Mutational analysis of a minibinder against a bacterial histidine kinase domain protein

The starting design is a 92-residue helical minibinder that lies against a helical face of its target, a bacterial protein containing a signal transduction histidine kinase dimerisation/phosphoacceptor domain.

Target sequence: MAEKPVVRRAETERQKLDVQKDVEQLRALAHDLSNSLEAIMQASYLLGQVKLEGDSKRWAQLLEASSDEAARINREMRKLLRSMSEE

Starting design: MTLAQRFYKFALRRVDLLYGDESDEEVEKMLDESRQRQIKVLAFVKGISEEEAEKIIDKAAKEVLGEVEGVNTPKGQMALDIAALLYAALNN

Predicted structure:
Amino acid sequence: MAEKPVVRRAETERQKLDVQKDVEQLRALAHDLSNSLEAIMQASYLLGQVKLEGDSKRWAQLLEASSDEAARINREMRKLLRSMSEE
Amino acid sequence: MTLAQRFYKFALRRVDLLYGDESDEEVEKMLDESRQRQIKVLAFVKGISEEEAEKIIDKAAKEVLGEVEGVNTPKGQMALDIAALLYAALNN
């Protein structure tokens, strides 16, 4: 009787610790991703400062717009992860 | 707007896009990492050592700082580092 409640609580605490460990790892990955996105956005901007013609100009514009959207998604992901860590 | 002012404005928008929800204290902890990243990027793009890239970035940062305002916050300082990279990369 008492052993099962204790074992069940120990498993619940282990599950919470596992979740927090995963959240911490995801926050570290999101930070690494933001660093990579920053480099991509800077390279995209530099590329856009070079005189480009035809398809190359459109590729640079696509890259810039896509990297901006990825950065927005990354920011939302980090915001969510932060809220899960502060619980 | 001057070239330096345009780079700083772009950099501020990127810092806000990436780190707009971070507090000043959180961003301040990122400043050394951000500066080192800009040095590494310039070294890669120009094919030079990180030591040489650091000197160029420091010079570029001084030039940008002389043309912009508001670099007194951690986000402004991060934007300055980014703008210094852009200035260094396009003026060399």

All structures and binding effects described here, however plausible, are computed rather than measured.

Binder helix 1 lays F7 and F10 against target Y45, and L18 against target S34, E38, M41 and A71. The following loop brings the binder's acidic D21 and E22 up to a basic patch formed by target R75, R78 and R82. Helix 2 makes polar contacts with target H31, N35, E38 and Q42, while helix 4 covers target Q42, Y45, L46 and Q49 with aliphatic side chains. Every mutation is in the binder, and each mutant is built on and compared with the template, the best design up to that point.

1. R14A shortens a helix 1 arginine that rests on target M41 and forms a salt bridge with target D68. The mutation is predicted to boost affinity greatly and enters the template. A14 only grazes target M41, but binder F10 now reaches that methionine, binder R13 takes over the bridge to target D68, and binder D16 pairs with target R75. Removing the long side chain probably lets its neighbours settle against the target without sacrificing the charge pairing.

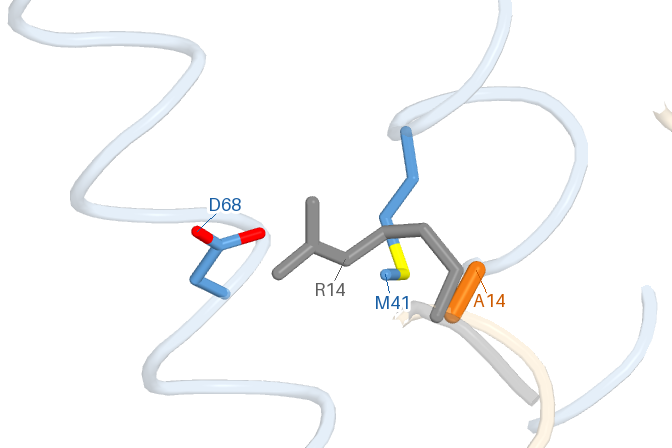
R14A beside target M41 and D68, with the old side chain in gray, the new one in orange and target residues in blue. Dashes in these pictures mark polar contacts in a single prediction; some don't hold up in repeat predictions, and the text doesn't count them.

2. E22D trims a methylene from the loop glutamate that pairs with target R78 and R82. In this model, E22D appears to leave the binder no better or worse at binding, and it is not adopted. The aspartate keeps these salt bridges, suggesting that the flexible arginines accommodate either length. New backbone hydrogen bonds form nearby, although binder D21 also approaches the like-charged target E76.

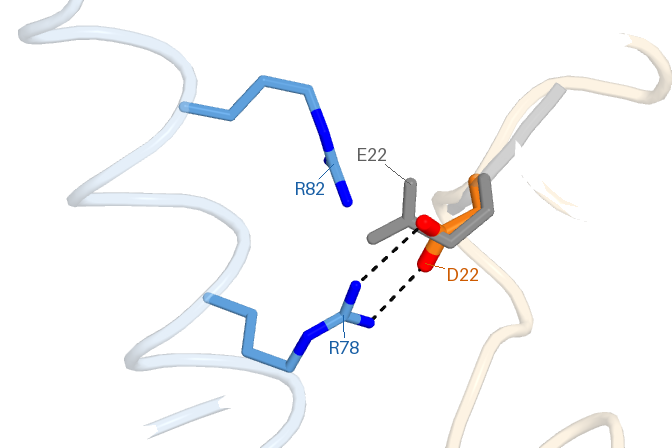
E22D with target R78 and R82.

3. E33S replaces a helix 2 glutamate that hydrogen-bonds to target H31 and N35. Predicted affinity holds, and the template is unchanged. The serine makes no lasting contact with the target. The lost hydrogen bonds presumably contribute little, as is common for polar groups that water can satisfy equally well.

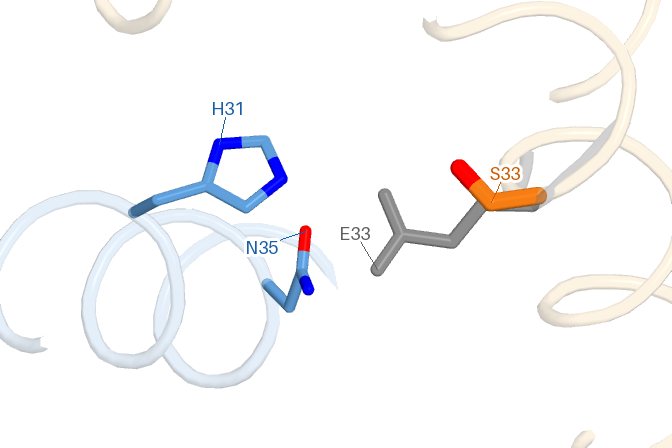
E33S with target H31 and N35.

4. F10L puts leucine in place of the helix 1 phenylalanine lying against target M41 and Y45. The variant's affinity is estimated to be far lower than that of the template, so F10 stays. Leucine still meets target Y45 but loses M41, and binder F7 moves from target Y45 to Q49. A broad aromatic ring seems to fill this site in a way that a smaller, branched side chain cannot.

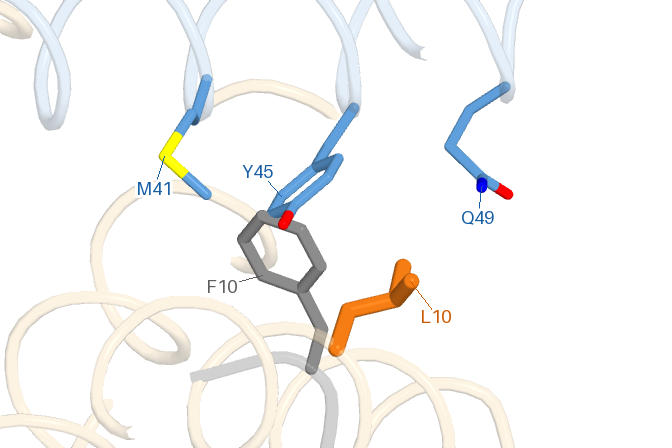
F10L with target M41, Y45 and Q49.

5. Y19N changes a helix 1 tyrosine that leans on target S34 and R78. The mutation boosts predicted affinity and is carried forward. N19 hydrogen-bonds to target R78, as the backbone of binder L18 now does too. In this template, the smaller polar residue may give the arginine better access to the end of the helix.

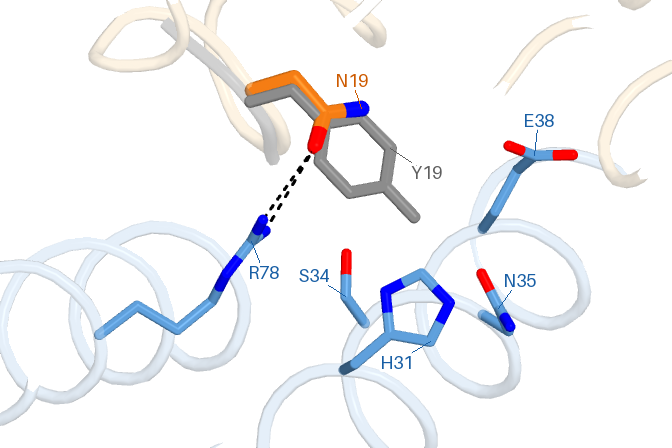
Y19N with target H31, S34, N35, E38 and R78.

6. E22D is combined with V41K. Binder E22 pairs with target R78 and R82, while binder V41, on helix 2, just brushes target Q42. In this model, the pair appears to leave the binder better at binding, and both mutations join the template. D22 retains the salt bridges, and K41 pairs with target E38, lies against A39 and hydrogen-bonds to Q42. Binder N19 loses its hydrogen bond to target R78. Since E22D alone is neutral on an earlier template, the gain probably comes from the lysine's reach and charge.

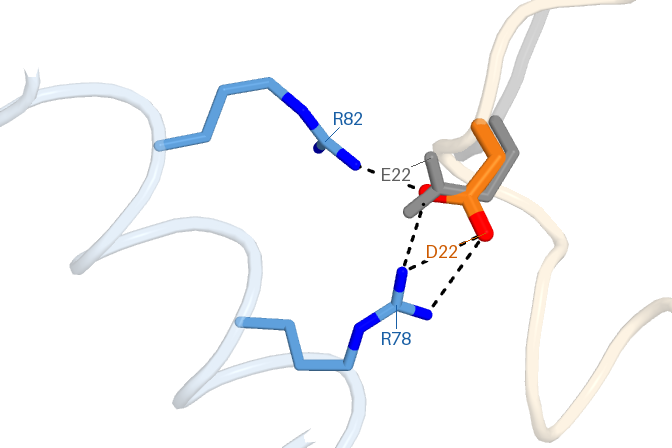
E22D, one mutation of the pair, with target R78 and R82.

7. N19Y restores tyrosine where the asparagine now makes only glancing contact with target R78. Computed affinity holds, and N19 remains. The tyrosine again rests on target S34 and R78. The advantage of asparagine in mutant 5 thus seems to depend on context, perhaps because its hydrogen bond is already absent from this template.

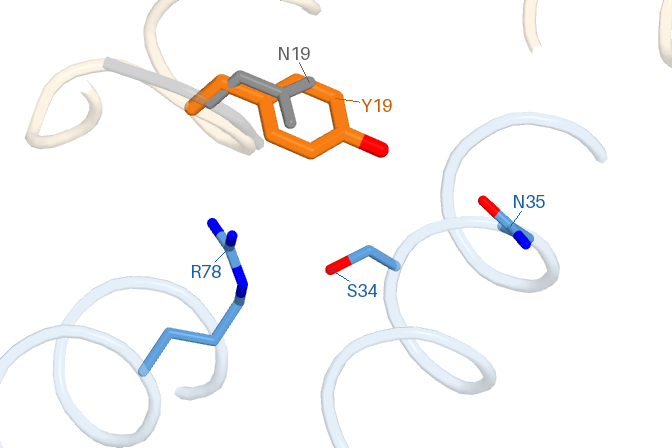
N19Y with target S34, N35 and R78.

8. R13E reverses the charge of the helix 1 partner of target D68, and L86R replaces a helix 4 leucine seated against target Q42, Y45 and L46. This variant's affinity is estimated to be far below the template's, and neither mutation is kept. E13 disengages from the target, while R86 hydrogen-bonds to target Q42 but gives up L46. Both an acid near an acid and a charge on a largely hydrophobic patch could be costly, and their effects cannot be separated here.

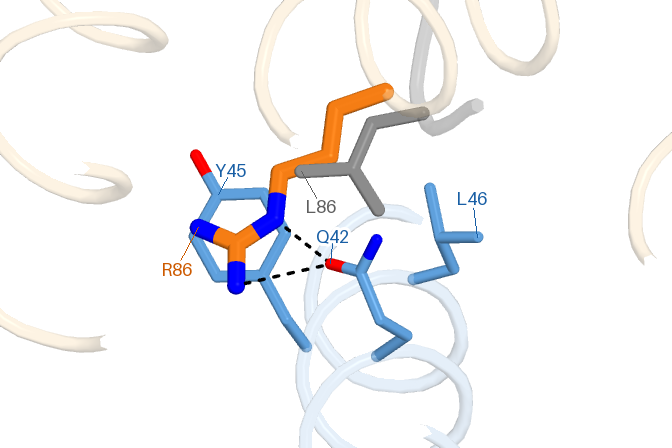
L86R with target Q42, Y45 and L46.

9. L18H and L86I alter two leucines, the first lying against target E38, M41 and A71 and the second against target Q42, Y45 and L46. Together the mutations compromise predicted affinity and are dropped. H18 hydrogen-bonds to target S34 and meets L37 but leaves M41 and A71, while I86 loses target Q42. Poorer hydrophobic cover from the histidine is a plausible cause, though the β-branched isoleucine may also contribute.

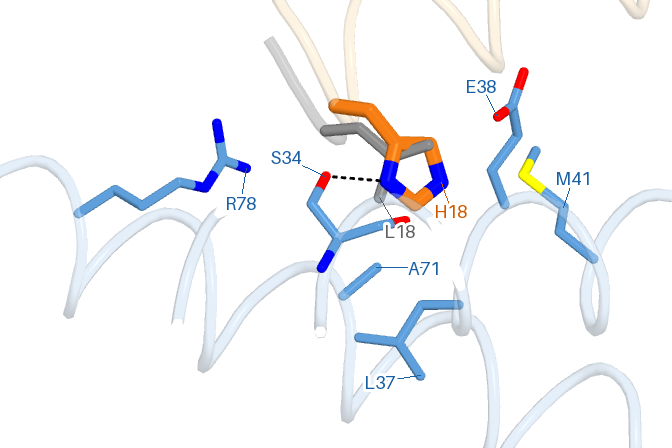
L18H with target S34, L37, E38, M41, A71 and R78.

10. D16E lengthens a helix 1 residue that holds target R75 through a salt bridge and a backbone hydrogen bond, and Q77K changes a helix 4 residue with no persistent target contact. In this model, the binder appears no better or worse at binding, and the template stands. E16 reproduces the aspartate's interactions and K77 finds no partner, which probably explains the lack of effect.

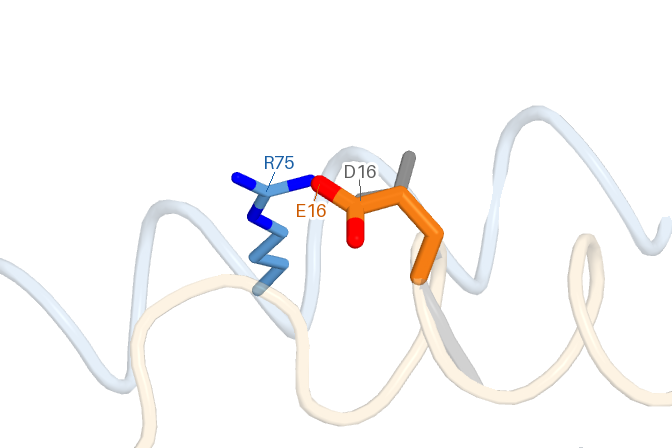
D16E with target R75.

11. L17P substitutes proline for a helix 1 leucine in contact with target M41. As a result of L17P, predicted affinity decreases, and the leucine is retained. The binder shifts on the target, leaving P17 just within reach of target R78. Binder D16 loses its hold on target R75, and binder L18 comes off target E38. Proline lacks an amide hydrogen and restricts the backbone, so it probably distorts the turn that positions these residues.

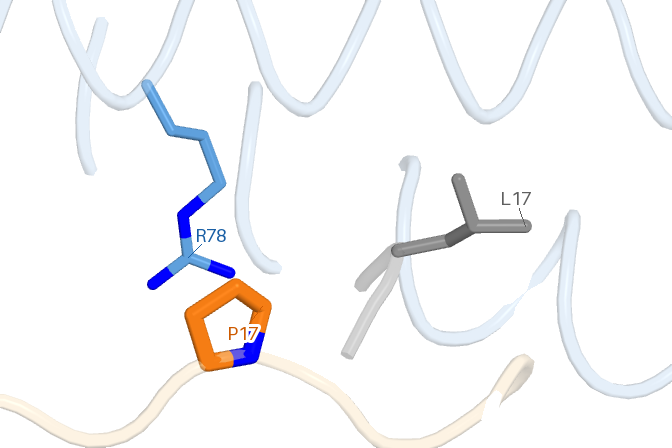
L17P with target R78, the old binder laid onto the new pose.

12. F10Y adds a hydroxyl to the ring that sits against target M41, Q42 and Y45. The variant's affinity is estimated to be close to that of the template, which keeps F10. Y10 stays on target Y45 and exchanges its other contacts for a hydrogen bond to the backbone of target M41. Taken with F10L, this suggests that the aromatic ring is the important feature.

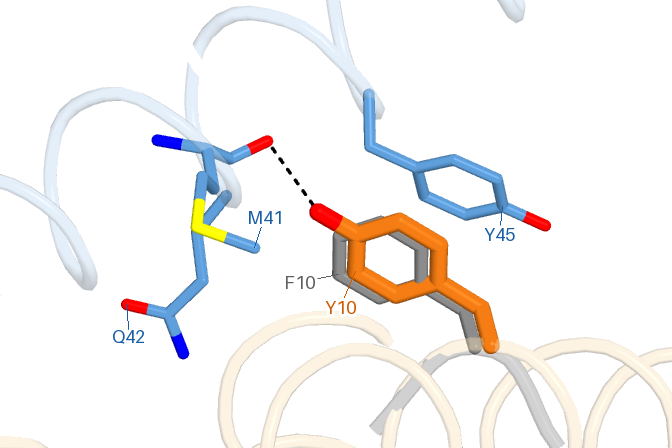
F10Y with target M41, Q42 and Y45.

13. R6V and L18Y both fall in helix 1, where R6 skims target Y45 and L18 nestles against target E38, M41 and A71. The mutations are predicted to compromise affinity severely and are discarded. V6 remains marginal, whereas Y18 keeps the leucine's partners and adds target L37, including a hydrogen bond to its backbone. These contacts do not explain the loss. The ring may crowd the site, or valine, a poor helix former, may destabilise helix 1.

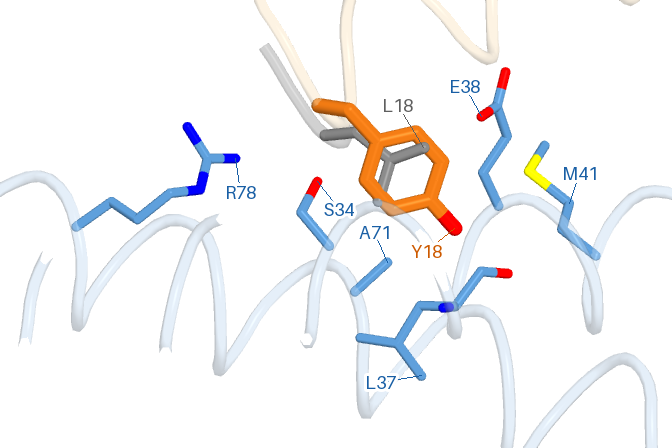
L18Y with target S34, L37, E38, M41, A71 and R78.

14. A89L enlarges a helix 4 alanine that scarcely reaches target L46. In this model, A89L appears to leave binding much as it was, and it is not taken up. The leucine does make fuller contact with target L46. Binder L86 and L90 already cover that residue, however, so there may be little surface left to bury.

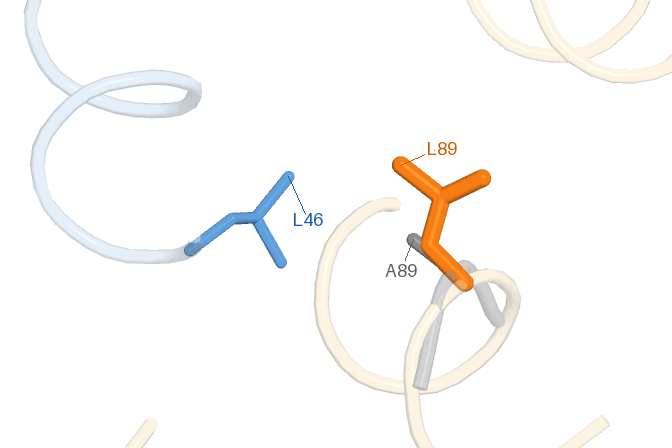
A89L with target L46.

15. D22I removes the loop charge that pairs with target R78 and R82. Predicted affinity holds, and D22 stays in the template. Isoleucine lies along target R78, binder D21 switches its salt bridge from target R75 to R78, and binder D16 and E26 lose their bridges to target R75 and R82, respectively. The tolerance suggests that individual ion pairs on this patch are worth little or are readily compensated.

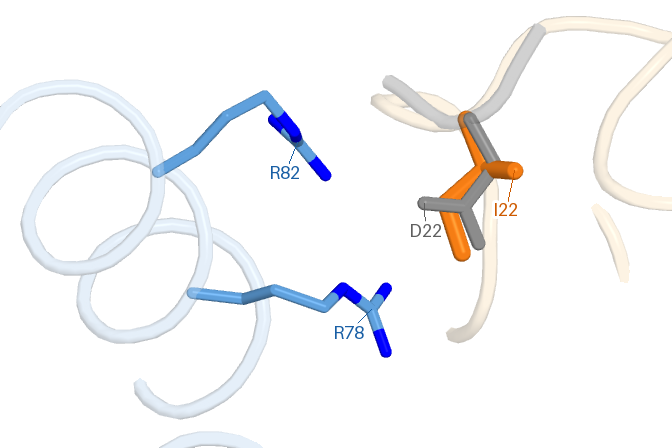
D22I with target R78 and R82.

16. Q38V replaces the helix 2 glutamine that hydrogen-bonds to target E38 and Q42. As a result of Q38V, modelled affinity decreases, and the mutation is rejected. Valine makes no stable contact, and binder I82 loses its contact with target E38 and its backbone hydrogen bond to target Q42. The glutamine amide, both a donor and an acceptor, probably anchors a polar network that a hydrocarbon side chain cannot support.

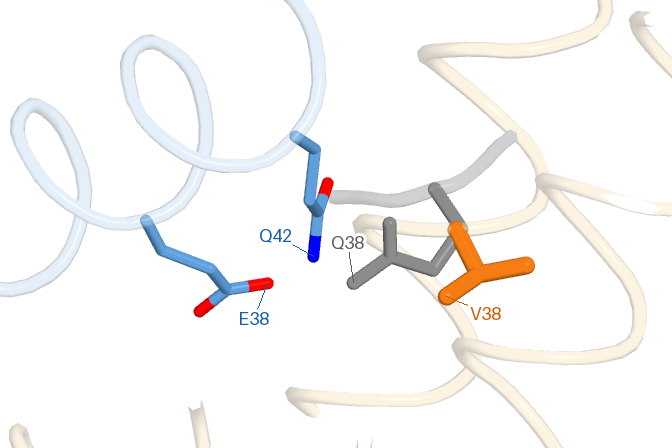
Q38V with target E38 and Q42.

17. F7A removes a helix 1 ring that rests on target Y45, and D81Y changes a helix 4 residue that does not engage the target. The variant's affinity is estimated to be near the template's, and neither mutation is carried forward. A7 hardly reaches target Y45, and Y81 gains no lasting contact. Binder F7 seems dispensable, perhaps because F10 and L86 also cover that tyrosine, although compensation by D81Y is not excluded.

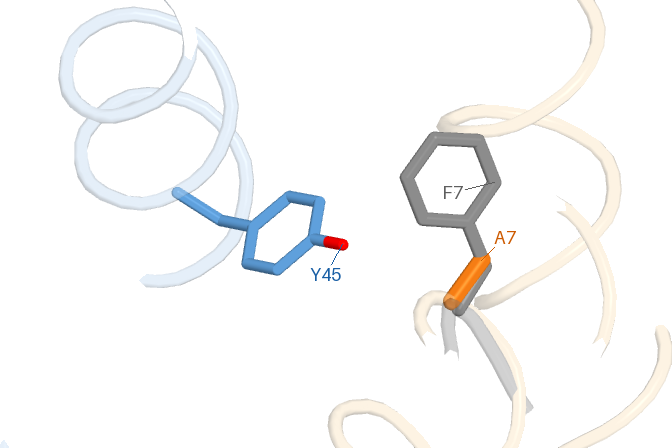
F7A with target Y45.

18. D21W places tryptophan at a loop position where aspartate lies against target R75 and pairs with its charge. The mutation is predicted to spare affinity without improving it, so the template is unchanged. W21 spreads across target R75, R78, K79 and R82 and hydrogen-bonds to the R75 backbone. The broader contact may simply offset the lost salt bridge.

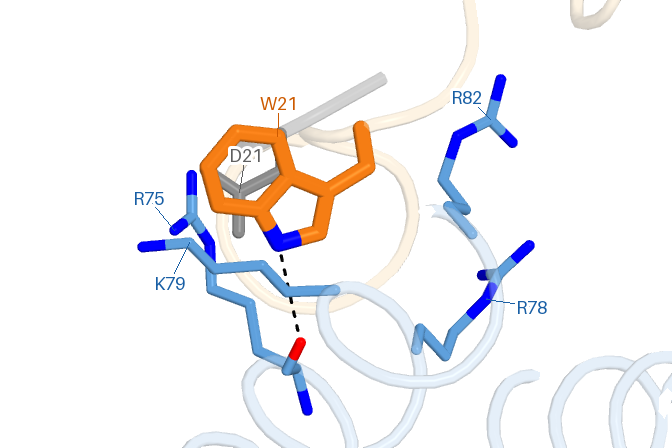
D21W with target R75, R78, K79 and R82.

19. N19Y is paired with Q38L. Binder N19 lightly touches target R78, and binder Q38 hydrogen-bonds to target E38 and Q42. In this model, the pair appears to leave the binder far worse at binding, and it is not kept. L38 only grazes target Q42. Y19 now hydrogen-bonds to target E38, which loses its salt bridge to binder K41. Because N19Y alone is neutral and Q38V is also unfavourable, loss of the glutamine is the likely cause, though the tyrosine's altered contacts may add to it.

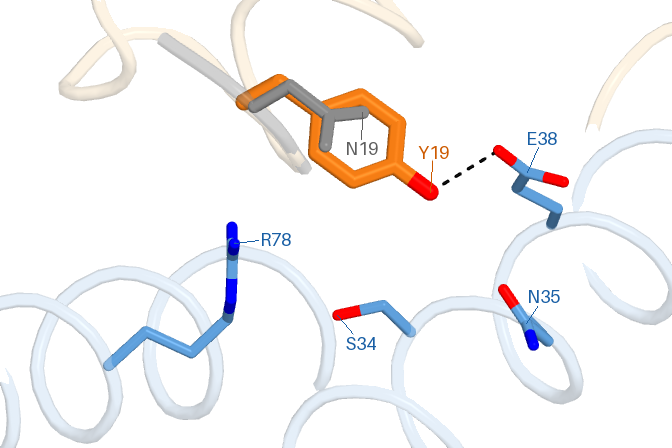
N19Y with target S34, N35, E38 and R78.

The best design overall is mutant 6, which carries R14A, Y19N, E22D and V41K. Its predicted affinity is far higher than that of the starting design, and its interface is modelled with confidence.

Final design: MTLAQRFYKFALRAVDLLNGDDSDEEVEKMLDESRQRQIKKLAFVKGISEEEAEKIIDKAAKEVLGEVEGVNTPKGQMALDIAALLYAALNN

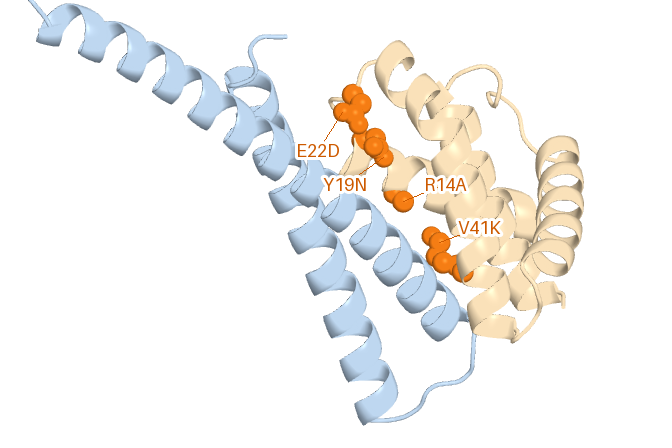
The final complex, with the target in pale blue, the binder in pale orange and the side chains that differ from the start as orange spheres.

The predictions favour a binder that covers target M41, Y45, L46 and A71 with well-fitted, largely nonpolar side chains. On the binder, this means an aromatic ring at position 10, a small alanine rather than arginine at 14, and no proline at 17. Leucine is the best-supported choice at 18 and 86, as is arginine at 13 opposite target D68, although the evidence for these comes only from double mutants.

Opposite target E38 and Q42, the predictions favour long polar side chains, namely glutamine at binder position 38 and probably lysine at 41. Aliphatic replacements for that glutamine are best avoided. Asparagine at binder position 19 helps in one background and makes little difference in another. The loop facing target R75, R78 and R82 accepts either an acid or a hydrophobic residue at 21 or 22, and binder positions 33 and 89 are similarly tolerant. Added contact at 21 or 89 brings no predicted gain, so the priority is to preserve the hydrophobic fit around target M41 and Y45 and the polar network around target E38 and Q42.